Student: An arginine on this target holds the binder's backbone and pairs with its acidic loop, so I'd like to understand the site around it. The target is a periplasmic heavy metal sensor from Bacteroidia: MKTILSTLLLVFTLCISFSAESQNADRFPRLRERIAQAKLREIRLQLKLDQTTFEQFRPIYLKYEQEISGIDFRNLARLMKVNADSLSAEDADQLIVSQLETSKKLIHIREKYYKEFRTVLAPQQIIKLYQTEAELRKKVLQEIKKRMISR

The starting minibinder is: EEDDEEIEEVDSDNEEAQNIVLQWLFLPGPFGDDDDEEEEEDSELFVEIVNNKDAVREAFRALIKVLRKEEE

Co-folded model of the target and the binder:
């Protein structure tokens, strides 16, 4: 019995060491999940979805959020910062084409998931879904502005 | 404030963190937003977030604060 306790303590010590490195690698997927779950809660409240409809909607919305999270907005950030006069024609072309590709992906995702949402929601409810998302965005932007001024 | 500790550990140089914040700034509804004061402020915030690492961390604090409020 005492030998088993010593072995468990040794294994526990090793797990602590490995956990420290893993926690940094996993942080952002958990934040994205929390964001999606909070948006789902607000959508349920604003659209007044009953439990049956919400359970059908949830997996569709989570897939939608996952596809949206795959869009890389950092290329647009580079476009906003870059000095165009310092770019080669090839680099400028690649930035423009990449941004056009991003815009197409977003449009395709929205069209795909409008059709998917229609399997569970009426079009009027989907308009309210988009309005709810816009209201959450406004609240976040207002809070960002508030924090930037307070600094 | 357990979330403040989690946010404090966020690497503000991390491109995924920046992209999360940028998605909130650039992902309006499919019909777009009104052309008003809000649009001008969004452009200025975007430039600040891409140029200022402290702004990324503050944007995360704002996002978490709003989302925790919706949990209540």
């Amino acid at each position: 019995m005492k030998t088993i306790l010593s072995t468990l303590l040794l294994v526990f010590t090793l797990c602590i060491s490995f956990s420290a490195e893993s926690q940094n690698a996993d942080r952002f997927p958990r934040l994205r999940e929390r964001i999606a779950q909070a948006k789902l809660r607000e959508i349920r409240l604003q659209l007044k979805l009953d439990q049956t409809t919400f359970e059908q909607f949830r997996p569709i919305y989570l897939k939608y959020e996952q596809e949206i999270s795959g869009i890389d907005f950092r290329n647009l950030a580079r476009l906003m910062k870059v000095n165009a006069d310092s770019l080669s024609a090839e680099d400028a072309d690649q930035l423009i084409v990449s941004q056009l590709e991003t815009s197409k992906k977003l449009i395709h995702i929205r069209e795909k998931y409008y059709k998917e949402f229609r399997t569970v929601l009426a079009p009027q409810q989907i308009i309210k879904l988009y309005q709810t998302e816009a209201e959450l965005r406004k609240k976040v932007l207002q809070e960002i502005k508030k924090r930037m001024i307070s600094r | 404030e357990e979330d403040d500790e989690e946010i404090e550990e966020v690497d503000s140089d991390n491109e995924e963190a920046q992209n999360i914040v940028l998605q909130w700034l650039f992902l309006p509804g499919p019909f777009g937003d009104d052309d008003d004061e809000e649009e001008e402020e969004d452009s200025e915030l975007f430039v600040e977030i891409v140029n200022n690492k402290d702004a990324v961390r503050e944007a995360f604090r704002a996002l978490i604060k709003v989302l925790r409020k919706e949990e209540e």

Tutor: That is target Arg137, in a largely helical site mixing basic and hydrophobic side chains. All structures and binding outcomes here are predictions, with no measured affinities behind them. Each mutant alters the binder and is compared with the best design so far.

Student: What happens with Gln18→Trp, Ile20→Asp and Val66→Glu?

Tutor: Predicted binding is greatly reduced, and the mutant cannot be placed reliably. Originally, Ile20 rests against target Phe28 and Arg32, and Val66 against target Lys139, Val140 and Glu143. Charging these nonpolar contacts is plausibly costly, though the mutations cannot be judged separately. The starting design stays.

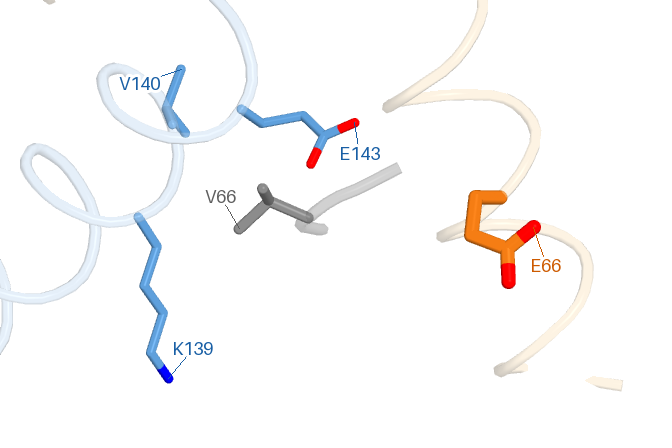
Val66→Glu is overlaid on the earlier pose near target Lys139, Val140 and Glu143, with the old side chain gray, the new one orange and target residues blue. In every panel, a dashed line is a polar contact in that particular model; a bond that most other predictions lack is treated as absent in the text.

Student: And Glu15→Phe, Glu41→Asp, Lys65→Tyr and Val66→Ile?

Tutor: Predicted binding is essentially unchanged, so none is kept. Ile66 preserves valine's contacts. Phe15 and Tyr65 still touch target Arg74 and Glu143, respectively, but without salt bridges, and Asp41 lets go of target Lys145. Those charge pairs may be dispensable.

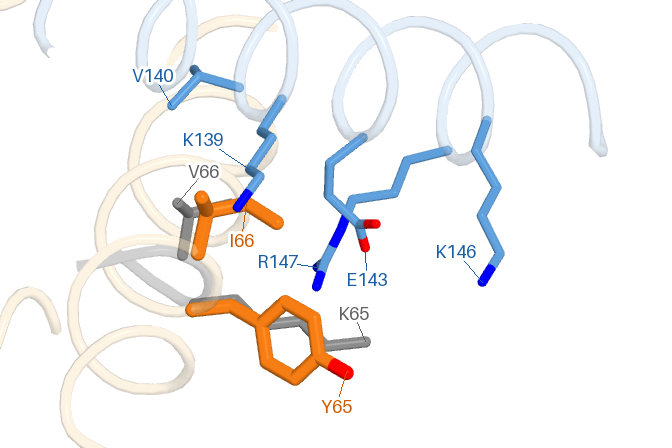
Val66→Ile and Lys65→Tyr are shown with target Lys139, Val140 and Glu143.

Student: What about Glu6→Leu, Asp33→Leu, Glu41→Leu and Leu45→Tyr?

Tutor: Predicted binding improves, and all four carry forward. In helix 1, Leu6 trades a salt bridge with target Arg34 for hydrophobic contact with target Leu31. Loop positions 33 and 41 lose salt bridges too, while Tyr45 keeps target Lys145 and Met148 but leaves Ile144. Shedding charge from a very acidic binder may help, but no mutation is isolated.

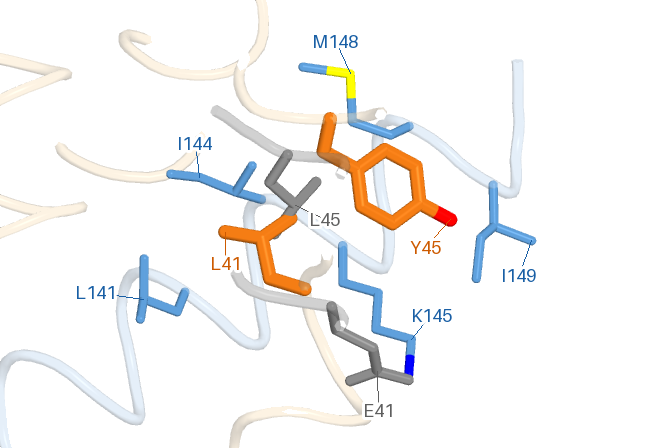
Leu45→Tyr and Glu41→Leu appear beside target Leu141, Ile144, Lys145 and Met148.

Student: How do Ala17→Ile, Leu25→Tyr and Glu37→Trp fare?

Tutor: They sharply reduce predicted binding and are dropped. Ile17 still meets target Phe28, and Trp37 reaches target Arg137. Tyr25 touches target Leu141 but lacks the earlier backbone hydrogen bond to Arg137. Binder Ile20 and Trp24 also lose contacts, suggesting that the extra bulk shifts helix 2.

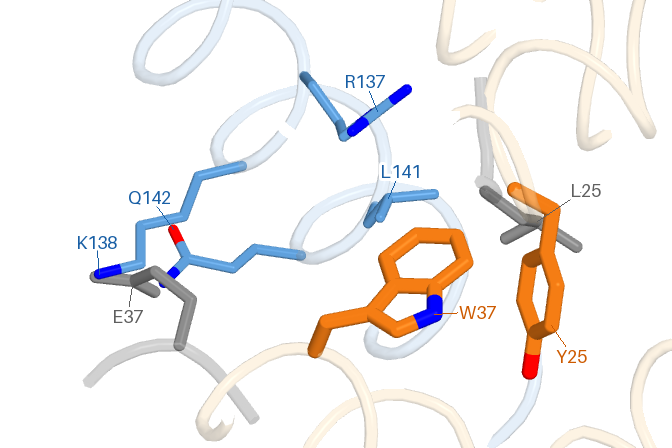
Leu25→Tyr and Glu37→Trp are drawn with target Arg137, Lys138 and Leu141.

Student: Suppose we take Phe46→Ala, Ile49→Leu and Leu63→Asn.

Tutor: Predicted binding stays about level, and we keep the previous design. Positions 46 and 49 in helix 3 lose target Met80 and Met148, while Asn63 still touches target Val140. New helix 1 contacts with target Arg30, Leu31 and Arg34 may compensate.

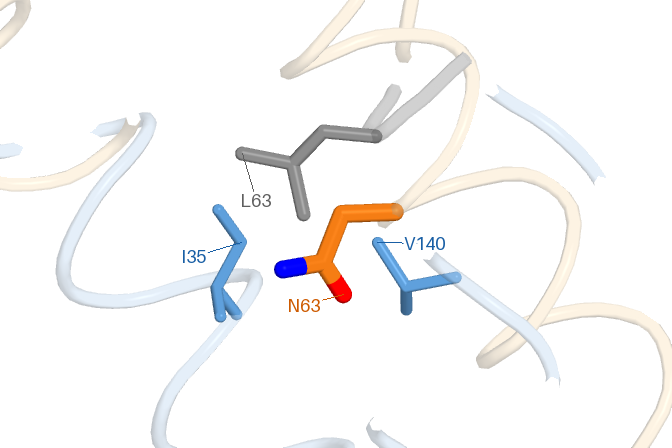
Leu63→Asn is shown near target Ile35 and Val140.

Student: What of Leu6→Ile, Ala17→Gly, Gln23→Leu and Glu48→Lys?

Tutor: Predicted binding is reduced, so they are set aside. Gln23, in helix 2, hydrogen-bonds to target Arg32 and the backbone of target Ser69 and Ile71. Leucine occupies the site but cannot make those bonds, a likely cost. Gly17 also retreats from target Phe28.

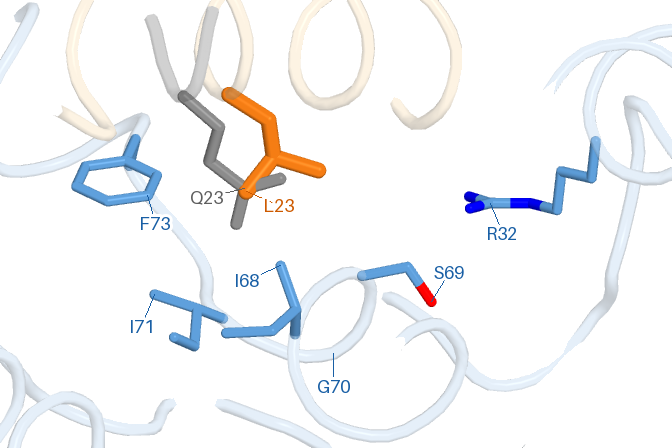
Gln23→Leu appears among target Arg32, Ser69, Ile71 and Phe73.

Student: And Asn51→Glu, Ile64→Ala and Glu72→Gln?

Tutor: With these, predicted binding is improved, and all three are retained. Asn51 only grazes target Lys81, whereas the longer, negative glutamate forms a salt bridge, a plausible gain. Position 64 remains peripheral, and Gln72 loses a backbone hydrogen bond to target Arg41.

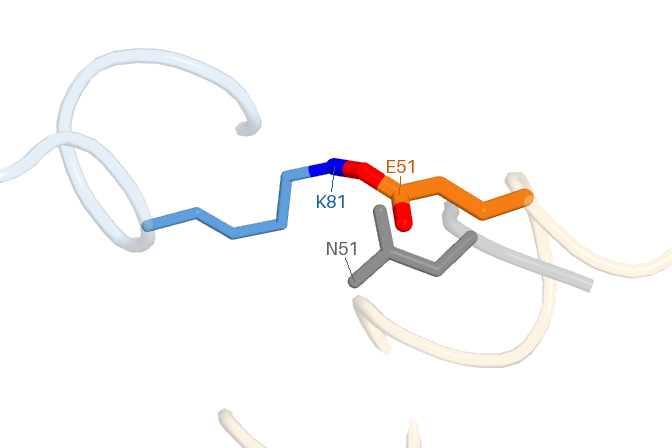
Asn51→Glu is shown with target Lys81.

Student: What do Gln23→Arg, Tyr45→Leu and Glu70→Ala do?

Tutor: Predicted binding falls steeply, and all are discarded. Arg23 keeps its hydrogen bond to target Ser69 but loses those to target Arg32 and Ile71. Ala70 gives up packing with target Ala38, Glu42 and Leu136, plus a salt bridge to target Lys139. Either loss could matter, even though Leu45 regains target Ile144.

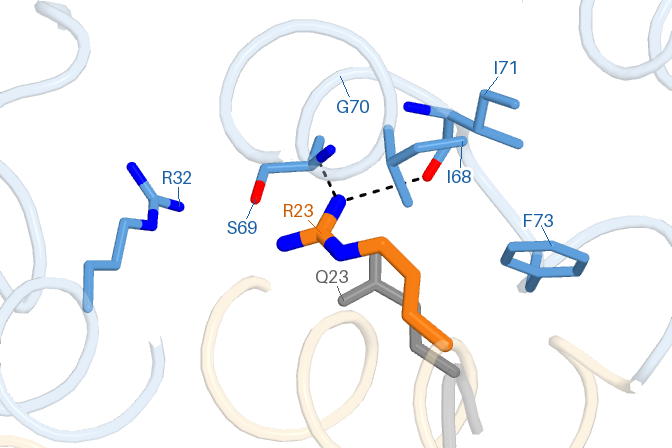
Gln23→Arg is drawn beside target Arg32, Ser69, Ile71 and Phe73.

Student: How about Ile20→Val and Asp34→Trp?

Tutor: The pair reduces predicted binding and is not kept. The shorter Val20 retains target Arg32 but loses target Phe28 and Leu31, probably underfilling that patch. In the loop, Trp34 exchanges a salt bridge with target Arg137 for contact with target Ala134.

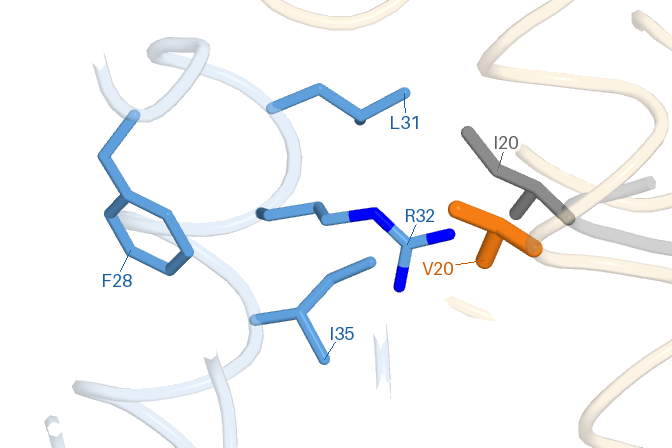
Ile20→Val is shown against target Phe28, Leu31 and Arg32.

Student: And Glu15→Lys, Gln23→Ser and Phe26→Thr?

Tutor: A large reduction in predicted binding follows, so none carries forward. Lys15 turns attraction to target Arg74 into likely repulsion, and Ser23 loses glutamine's hydrogen bonds. Thr26 seems too small for the hydrophobic patch of target Phe73, Leu76 and Met80 that phenylalanine covers.

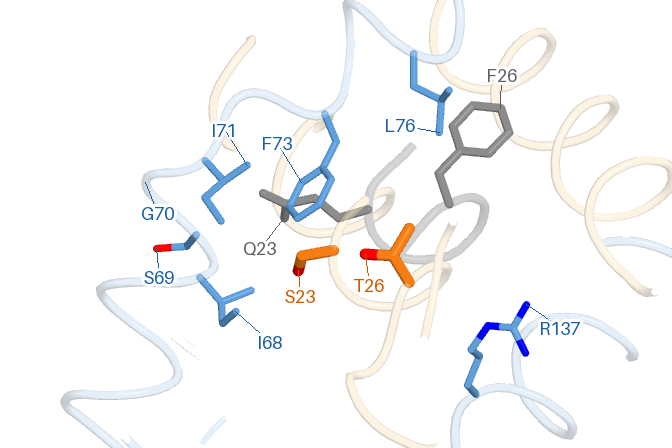
Gln23→Ser and Phe26→Thr appear with target Ser69, Ile71, Phe73 and Leu76.

Student: What happens with Leu25→Ala, Asn52→Asp and Glu70→Val?

Tutor: Predicted binding improves, making this the best design so far. Asp52, previously an unengaged asparagine, pairs with target Arg151. Ala25 loses target Leu141 but keeps the backbone bond to target Arg137. Val70 sacrifices the salt bridge to target Lys139, yet removes a negative charge beside target Glu42. Unlike alanine, it still leans on target Ala38 and Glu42, which may explain the contrast.

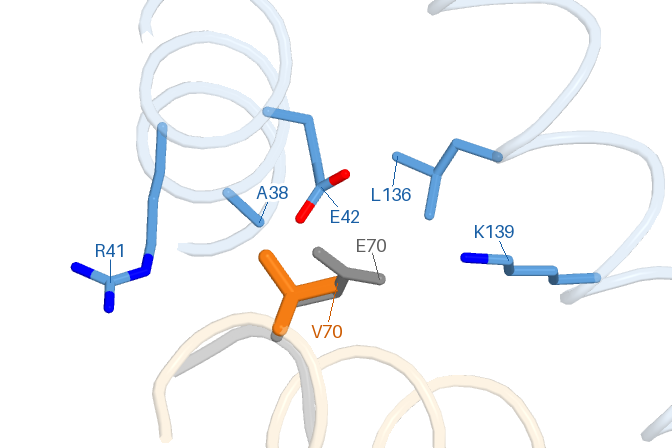
Glu70→Val is shown with target Ala38, Arg41, Glu42 and Lys139.

Student: What about Phe26→Leu and Leu27→Asp?

Tutor: Predicted binding is improved, and both are adopted. Leu26 keeps target Phe73, Leu76 and Met80 and adds Ala77, so a ring appears unnecessary. Asp27 leaves target Leu106 for a salt bridge with target Arg110, preserving its backbone bond to target Arg137. Either could supply the gain.

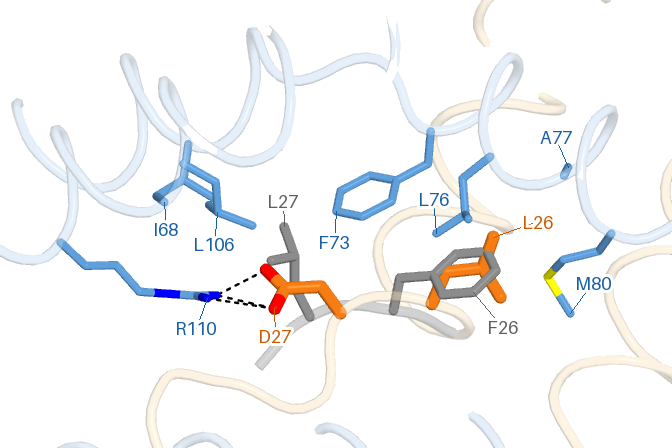
Leu27→Asp and Phe26→Leu appear with target Phe73, Leu76, Met80 and Arg110.

Student: And Glu39→Arg with Val50→Ser?

Tutor: These reduce predicted binding, so both are dropped. Glu39 only brushes target Lys145, and neither Arg39 nor either residue at 50 makes a lasting contact. The local contacts don't explain the result.

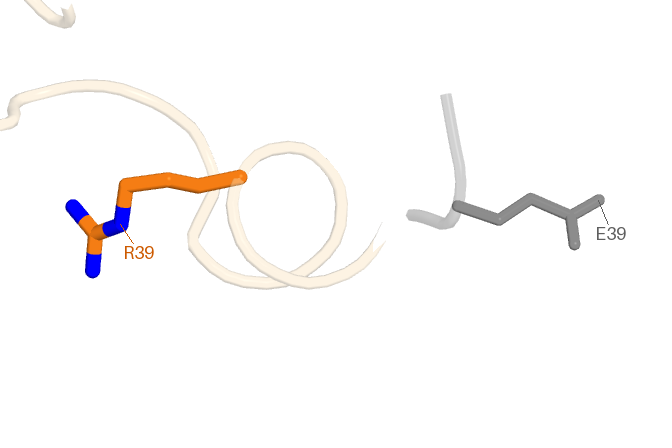
Glu39→Arg is shown with the old binder overlaid on the new pose and no target residue near enough to draw.

Student: How do Glu40→Ala, Val50→Ser and Leu63→Ile compare?

Tutor: Predicted binding is reduced, and the design stays as it is. Positions 40 and 50 have little or no contact before or after. In helix 4, Ile63 keeps target Val140 but loses Leu31, while binder Leu6 and Asp13 slip off target Phe28. Isoleucine's branching near the backbone may disturb this region.

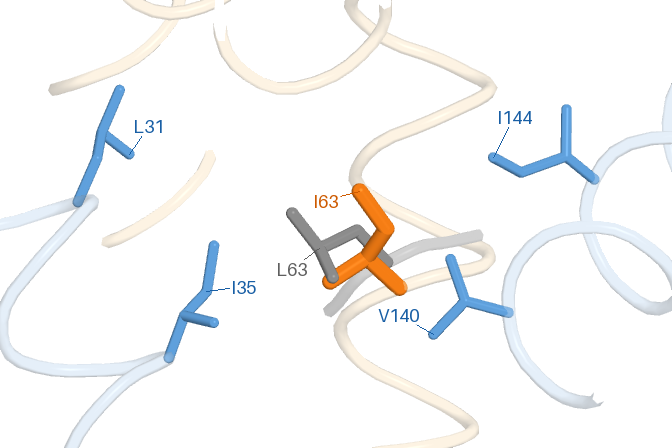
Leu63→Ile is drawn near target Leu31, Ile35 and Val140.

Student: What of Glu16→Gln, Leu22→Phe, Glu39→Arg and Phe46→Leu?

Tutor: The outcome is reduced predicted binding, and none is retained. Neutral Gln16 loses salt bridges to target Arg27 and Arg32, a likely cost, while Phe22 matches leucine's contacts. Leu46 keeps target Ile144 but loses Leu141 and Lys145, although the earlier mutant tolerates alanine there.

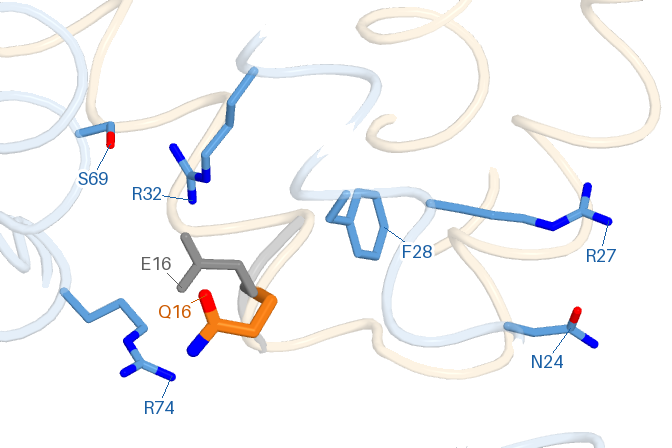
Glu16→Gln appears beside target Arg27, Phe28 and Arg32.

Student: And Glu51→Asn with Leu63→Ile?

Tutor: Together they reduce predicted binding and are discarded. Asn51 gives up the salt bridge to target Lys81, and Ile63 swaps target Leu31 and Val140 for Ile35. Both losses agree with earlier mutants, but their shares are unknown.

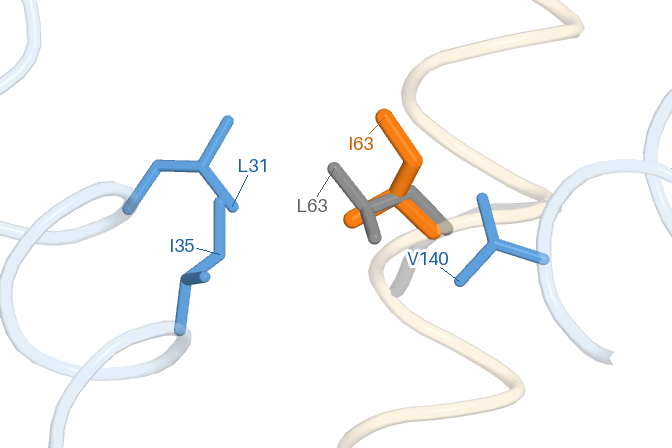
Leu63→Ile is shown among target Leu31, Ile35 and Val140.

Student: Which design is best overall?

Tutor: The one completed by Phe26→Leu and Leu27→Asp, with a confidently modelled interface and predicted binding greatly improved over the start. Its sequence is: EEDDELIEEVDSDNEEAQNIVLQWALDPGPFGLDDDEEEELDSEYFVEIVEDKDAVREAFRALAKVLRKVEQ

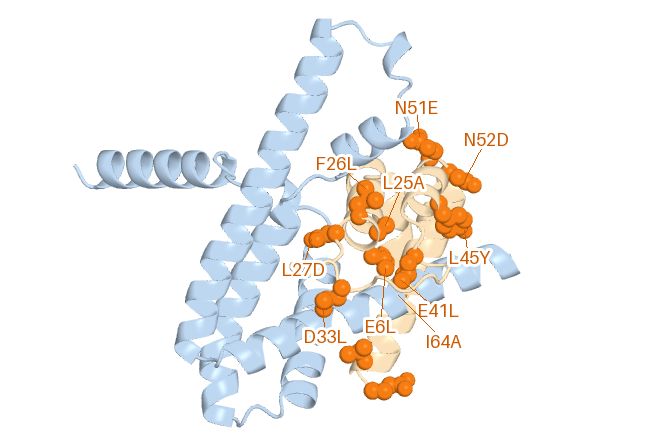
The final complex shows the target in pale blue, the binder in pale orange and side chains differing from the start as orange spheres.

Student: So what does this target want from a binder?

Tutor: The predictions favor a close-fitting helix 2: Ile20 against target Phe28, Gln23 hydrogen-bonding to target Arg32 and nearby backbone, and Leu26 on the patch around target Phe73. Trp24, never varied, lies between target Ile35 and Val140, and the backbone at 24, 25 and 27 holds target Arg137. In helix 4, they favor Leu63, Val66 and Val70 as nonpolar contacts. Acidic binder residues belong where they reach a basic target partner: Glu16 with Arg27 and Arg32, Asp27 with Arg110, Glu51 with Lys81, and Asp52 with Arg151.

Since the mutations come in groups, the cautions are inferences. The predictions argue against replacing Gln23, shrinking residue 20 or 26 too far, adding bulk at 17 and 25, charging 20 and 66, using isoleucine at 63, or facing target Arg74 with a positive charge.